# Designing a minibinder for a bacterial DUF4440 domain-containing protein

Target sequence: MRGSLSVTPDEEVRRTMEAIKAAWREKRPRDMAPYLHQDVTIAFPGFGAMVKGRDLLIATFVQFGDMARVIEYREFDLDVQVIGHTAVVTFRFDMVYEREKNKREHSTGRDLWVFARHDDRWLVVWRTMLDVAEEAVH

Starting binder, 69 residues: MRNDFLDPRQREAFRKIFPLYEKLRDAGFSGFSFHELQGLAFTKPEEILAFDQSSSPEEVAAFLERLLR

Modelled complex:
Amino acid sequence: MRGSLSVTPDEEVRRTMEAIKAAWREKRPRDMAPYLHQDVTIAFPGFGAMVKGRDLLIATFVQFGDMARVIEYREFDLDVQVIGHTAVVTFRFDMVYEREKNKREHSTGRDLWVFARHDDRWLVVWRTMLDVAEEAVH
Amino acid sequence: MRNDFLDPRQREAFRKIFPLYEKLRDAGFSGFSFHELQGLAFTKPEEILAFDQSSSPEEVAAFLERLLR
């Protein structure tokens, strides 16, 4: 049990979220797969569209990466709440990305990730973004 | 191809929605995010596929607003 010494559930969830973020930021979205439940739900902003599937979640990140080059990315107001075998991670994001012909967009919003504990691991079971706004950068 | 996870209709709908996003942004329309349009391609591929790509930015905006409603 040496591998689980002194690690709190909060620390485990934070490390998992960091690994997920690193995967997409480093242009390795498929490396998110170990942290995703097979039946994860993706709710798109406004909740008018919801789909299920680990592969679909990864595809959304691949599609964004194909369209955009991230210039700046910041997260703040990170909150982690662990309740039994459930964890909710929220944070705000602030991003500048470049789309074709050097046009830049400033994108802001809130991210919400829900985790369930399975076999000593935390798996994402639900993800959405809230309050998403985009505007051109001059 | 790079998104082998999607069924063929979803892949084509996403391919078609990207130029619509670009048309809106180039025309100065606000209030649309890439992520919202991405959701439409996944869940309403047939409507995206049927939409006339030569439509004006104003027509594109009205179309997408209706779908996002």
């Amino acid at each position: 049990m040496r591998g689980s010494l002194s690690v709190t559930p909060d620390e485990e969830v934070r490390r998992t979220m960091e690994a997920i973020k690193a995967a997409w930021r480093e242009k390795r979205p498929r490396d998110m797969a170990p942290y995703l439940h097979q039946d994860v739900t993706i709710a798109f902003p406004g909740f008018g569209a919801m789909v299920k599937g680990r592969d679909l979640l990864i595809a959304t990140f691949v599609q964004f990466g194909d369209m955009a080059r991230v210039i700046e990315y910041r997260e703040f107001d990170l909150d982690v709440q662990v309740i039994g075998h459930t964890a909710v991670v929220t944070f705000r994001f602030d991003m500048v990305y470049e789309r074709e012909k050097n046009k830049r967009e400033h994108s802001t919003g809130r991210d919400l990730w829900v985790f369930a504990r399975h076999d000593d691991r935390w798996l994402v079971v639900w993800r959405t973004m809230l309050d998403v706004a985009e505007e051109a950068v001059h | 191809m790079r998104n082998d996870f999607l069924d063929p209709r979803q892949r084509e709908a996403f391919r078609k929605i990207f130029p619509l996003y670009e048309k809106l942004r180039d025309a100065g329309f606000s209030g649309f995010s890439f992520h919202e349009l991405q959701g439409l391609a996944f869940t309403k591929p047939e409507e995206i596929l049927a939409f006339d790509q030569s439509s004006s930015p104003e027509e594109v905006a009205a179309f997408l607003e209706r779908l996002l409603r």

All structures and binding effects here were computed rather than measured, and could be wrong.

## Helix 2 and its approach

In round 1, the S33H variant was predicted to be a far weaker binder than the starting design. Binder S33 had rested against target E134 from the loop before helix 2. The variant could not be placed reliably on the target, so its contacts are unknown, though a bulky ring may fit poorly here.

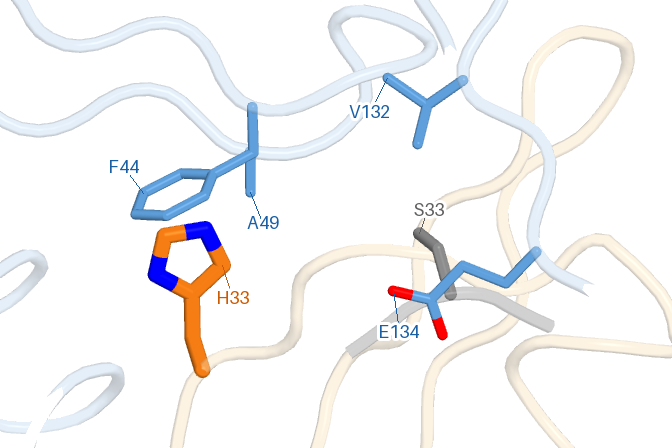
S33H laid onto the earlier pose near target V132 and E134, with the old side chain gray, the new one orange and target residues blue. In every panel, a dashed line is a polar contact in that particular model; the text follows the consensus of the predictions, so the two can differ.

With F34W in place, the binder roughly matched the running best in the predictions. The tryptophan kept the phenylalanine's packing on target F64 and M67 and its backbone hydrogen bond to E134, but lost target Q63. Gains elsewhere, including a hydrogen bond from binder H35 to target S107, may have compensated. F34 stayed.

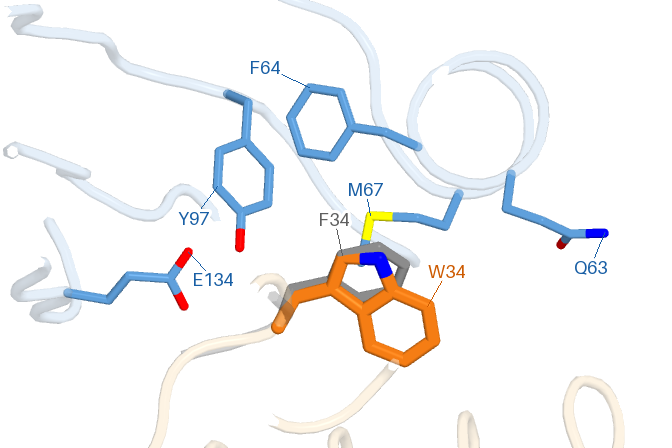
F34W beside target Q63, F64, M67 and E134.

Predicted binding after F42M was stronger. Binder F42 had lain against target F44, V51 and T60, and the methionine kept these while reaching L56 too. A flexible chain may follow this largely hydrophobic surface better than a rigid ring. This became the running best.

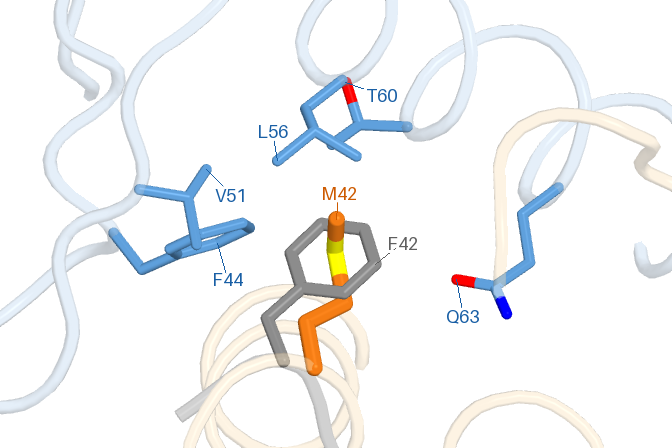
F42M among target F44, V51, L56 and T60.

## The N-terminal loop and both contact helices

L6M, applied to this design, yielded a looser binder in the model. The longer side chain added target L56 to the leucine's contact with A59, but binder F5 lost target I58 and binder R25 lost a hydrogen bond to target E134. Those losses may have outweighed the extra reach, and L6 stayed.

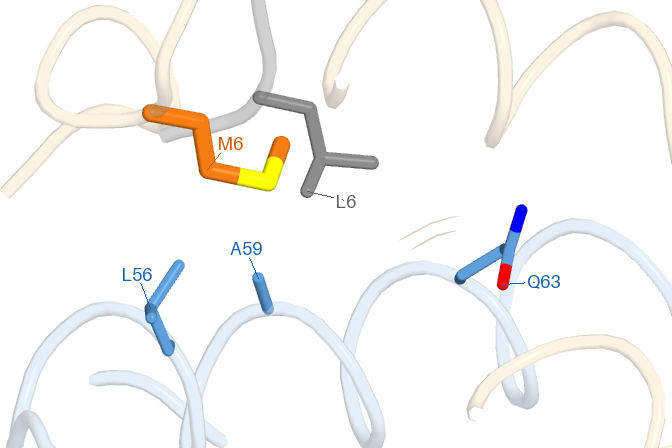
L6M near target L56 and A59.

Engineered into the running best, N3D/F5M/G39S loosened predicted binding. Binder N3 had hydrogen-bonded to the backbone of target A59, while binder F5 covered target R30, D55, I58 and A59. The new aspartate only grazed target D55, a like charge, and the methionine found no lasting partner. The serine gained packing on target F44. The loop's lost grip is a plausible cause, though the replacements were not separated, and all were dropped.

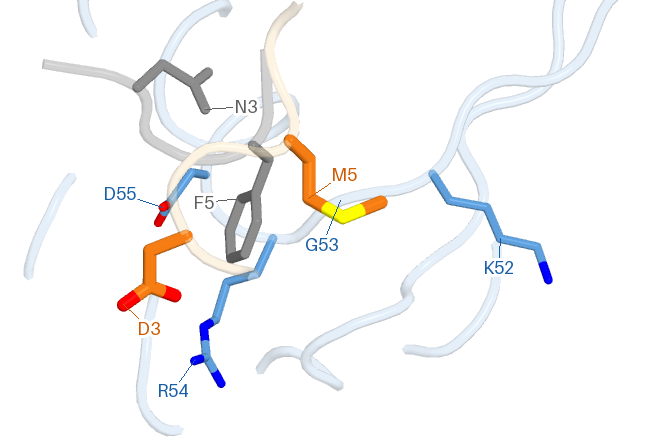
F5M and N3D near target R54 and D55, with the old binder laid onto the new pose.

With F18Y/M42F/K44R, recognition of the target was predicted to deteriorate sharply. Binder Y18 packed on target M67 as the phenylalanine had, and binder R44 lost the lysine's faint touch on target G48. The restored F42 held only target F44, giving up V51, L56 and T60. Undoing round 3 probably contributed, but the blame cannot be divided, and the set was discarded.

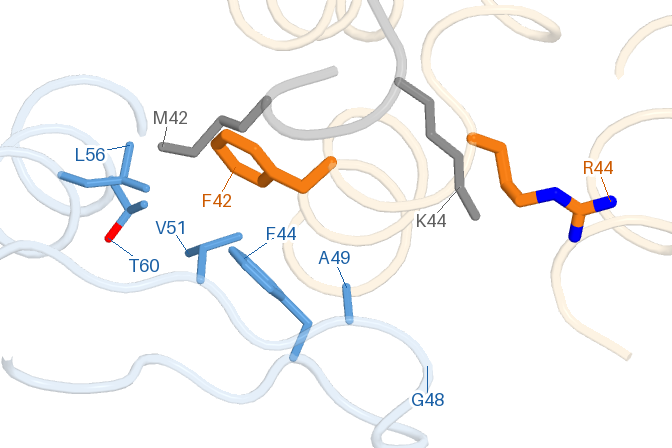
M42F and K44R with target F44, G48, V51, L56 and T60.

## Along helix 2

The E36L variant came out as a weaker binder than the running best in the prediction. Binder E36 had packed against target P45, which the leucine hardly reached. An unbranched chain may suit this spot better, so the glutamate stayed.

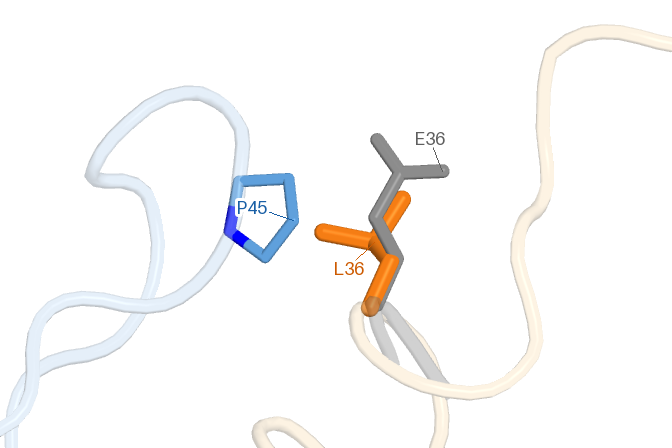
E36L next to target P45.

With F18Y/F34Y/H35F in place, the binder was predicted to outperform the running best. On helix 1, Y18 kept target M67 and added packing on R99 and a hydrogen bond to E105. Binder Y34 hydrogen-bonded to target Q63 and retained M67 and the backbone bond to E134. Binder F35 extended the histidine's contacts, target P45 and M129, to F64 and E134.

Hydroxyls meeting polar partners and a nonpolar ring meeting hydrophobic ones both make chemical sense, but no single replacement can claim the gain. All three were carried forward.

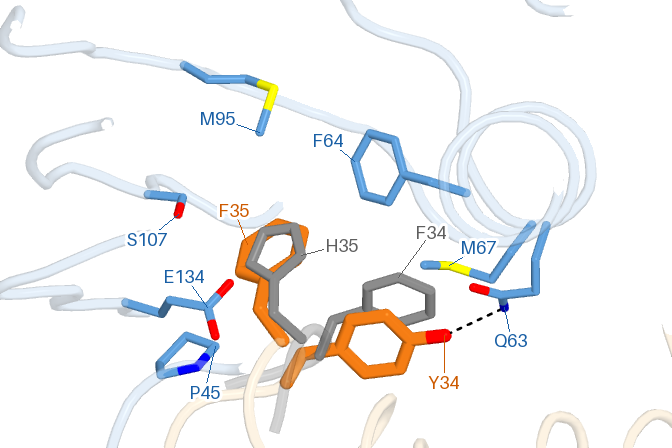
H35F and F34Y with target P45, Q63, F64, M67 and E134.

Modelled binding after G39A was weaker. Binder G39 had only brushed target F44 and A49. The added methyl packed on target F44, but binder F35 lost target P45 and binder S33 lost target V132. Even this little bulk may have shifted helix 2, and the glycine was kept.

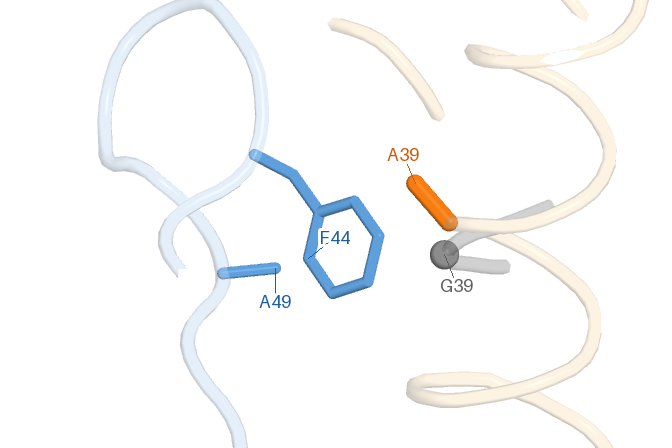
G39A facing target F44 and A49.

## The polar face of helix 1

E22L yielded a binder computed to be about equivalent to the running best. The glutamate's salt bridges with target R99 and K103 gave way to leucine packing on K103. Binder D26 picked up a salt bridge to that lysine, perhaps covering the loss. E22 remained after this round.

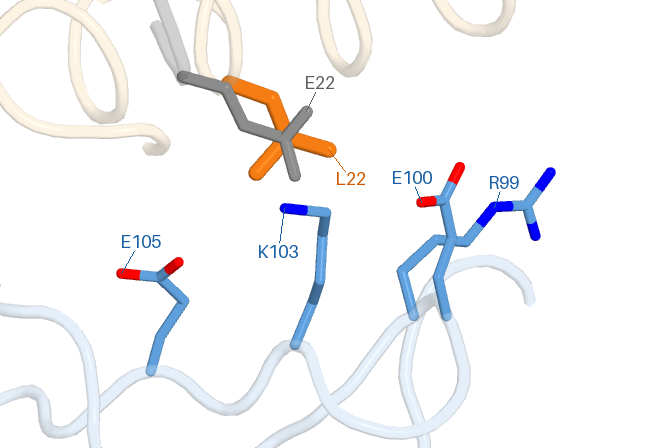
E22L near target R99, E100 and K103.

Engineered into the running best, E22Q tightened predicted binding. The same salt bridges disappeared, but the glutamine hydrogen-bonded to target E100, as did binder Y18. Since leucine had removed the charge without benefit, the advantage may lie in a neutral amide that can donate a hydrogen bond to an acid. E22Q joined the running best.

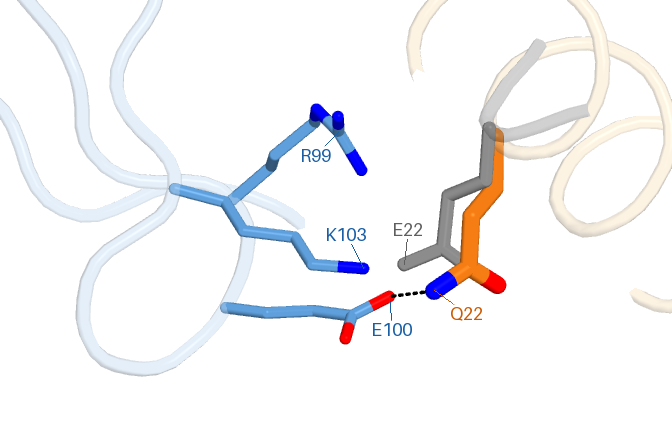
E22Q by target R99, E100 and K103, with the old binder laid onto the new pose.

## The N-terminal loop and outlying positions

With F5G, recognition of the target was expected to deteriorate. The ring had spanned target R30, D55, I58 and A59, whereas glycine merely skimmed D55 and L56. Binder N3 also lost its hold on target A59 and V62, suggesting that the phenylalanine anchors the surrounding loop. F5 stayed.

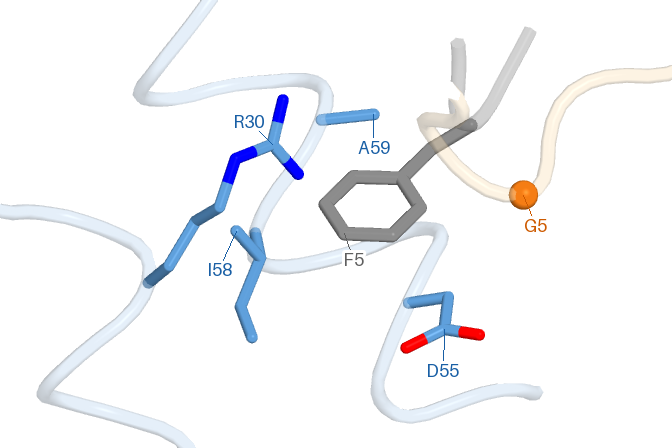
F5G with target R30, D55, I58 and A59.

The D4P/F5G/V60I variant was predicted to bind more weakly than the running best. Binder positions 4 and 60, the latter on helix 4, had no persistent target contact before or after. Glycine again gave up the ring's packing, and binder Y18 lost target R99. F5G had been unfavorable alone and its companions did not rescue it, so none was kept.

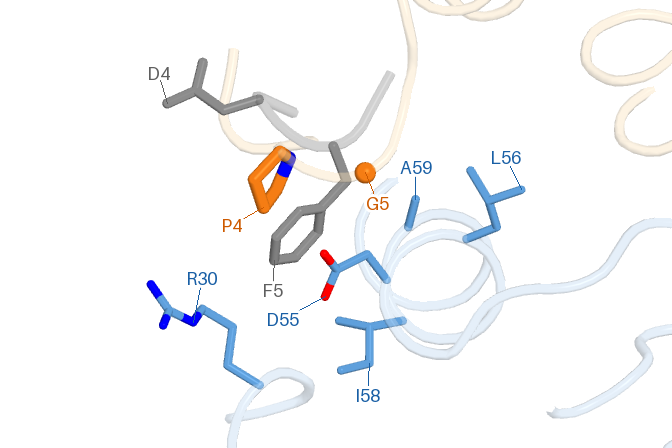
F5G and D4P near target R30, D55, I58 and A59.

With only D4P in place, the binder underperformed the running best in the model. The aspartate had no stable target partner, and the proline just grazed target R30. Binder Y18 again lost its packing and hydrogen bond with target R99. Proline's backbone restraint might have altered the pose, but the link is uncertain. D4 stayed.

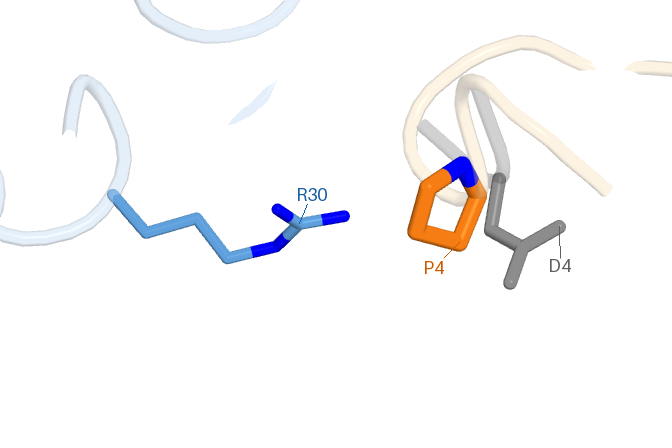
D4P near target R30.

Predicted binding after R9E was weaker. Neither side chain at this helix 1 position held on to the target, although binder Y18 lost packing on target R99 and E100. The charge reversal may have acted indirectly, and it was left out.

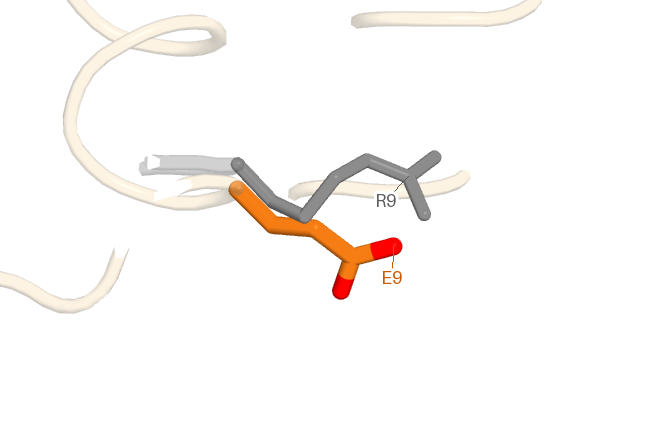
R9E, with no target residue close enough to draw.

D52S yielded a looser binder in the prediction and was also set aside. Neither residue at this binder loop position made a lasting target contact, so the contacts do not explain the result.

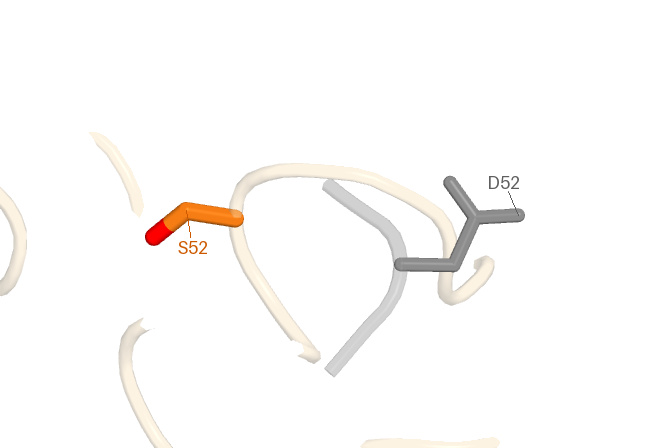
D52S, with the old binder laid onto the new pose and no target residue close enough to draw.

## What this target wants

The best design came from round 11 and carried F18Y/E22Q/F34Y/H35F/M42M's predecessor replaced by methionine (F42M). It was predicted to bind far better than the start, with a confidently modelled interface.

Its sequence: MRNDFLDPRQREAFRKIYPLYQKLRDAGFSGFSYFELQGLAMTKPEEILAFDQSSSPEEVAAFLERLLR

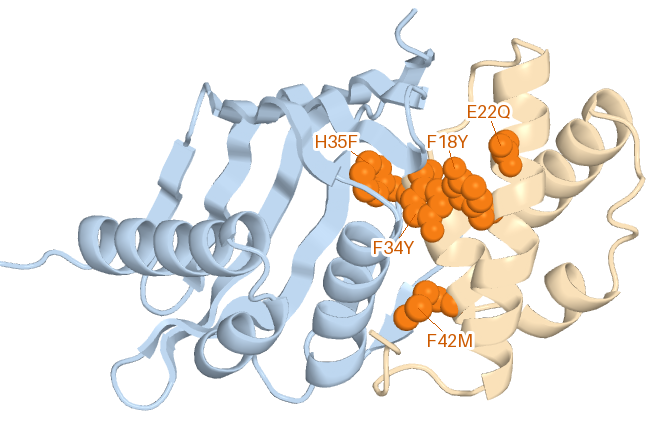
The final complex, with the target pale blue, the binder pale orange and side chains that differ from the start as orange spheres.

On binder helix 2, the predictions favor flexible, hydrophobic M42 against target V51, L56 and T60, and aromatic Y34 and F35 around target F64, M67 and M129. Binder Y34 and Q38 also supply hydrogen bonds to target Q63.

On helix 1, they favor polar partners for the target's charged patch. Binder Y18 and Q22 hydrogen-bond to target E100, and binder Y21 to target Y97 and E134. Binder R25 pairs with target E105 and E134, and binder D26 with target R99 and K103. Y21, R25, D26 and Q38 were never varied, and the replacements at 18, 34 and 35 earned their places only as a group.

In the N-terminal loop, the predictions favor aromatic F5 over target I58 and A59, supported by binder N3 and L6. They argue against stripping that ring, adding bulk at binder S33 or G39, and putting methionine at 6 or leucine at 36. Binder D4, R9 and D52 also deserve caution, since replacing each weakened predicted binding despite their lack of lasting target contacts.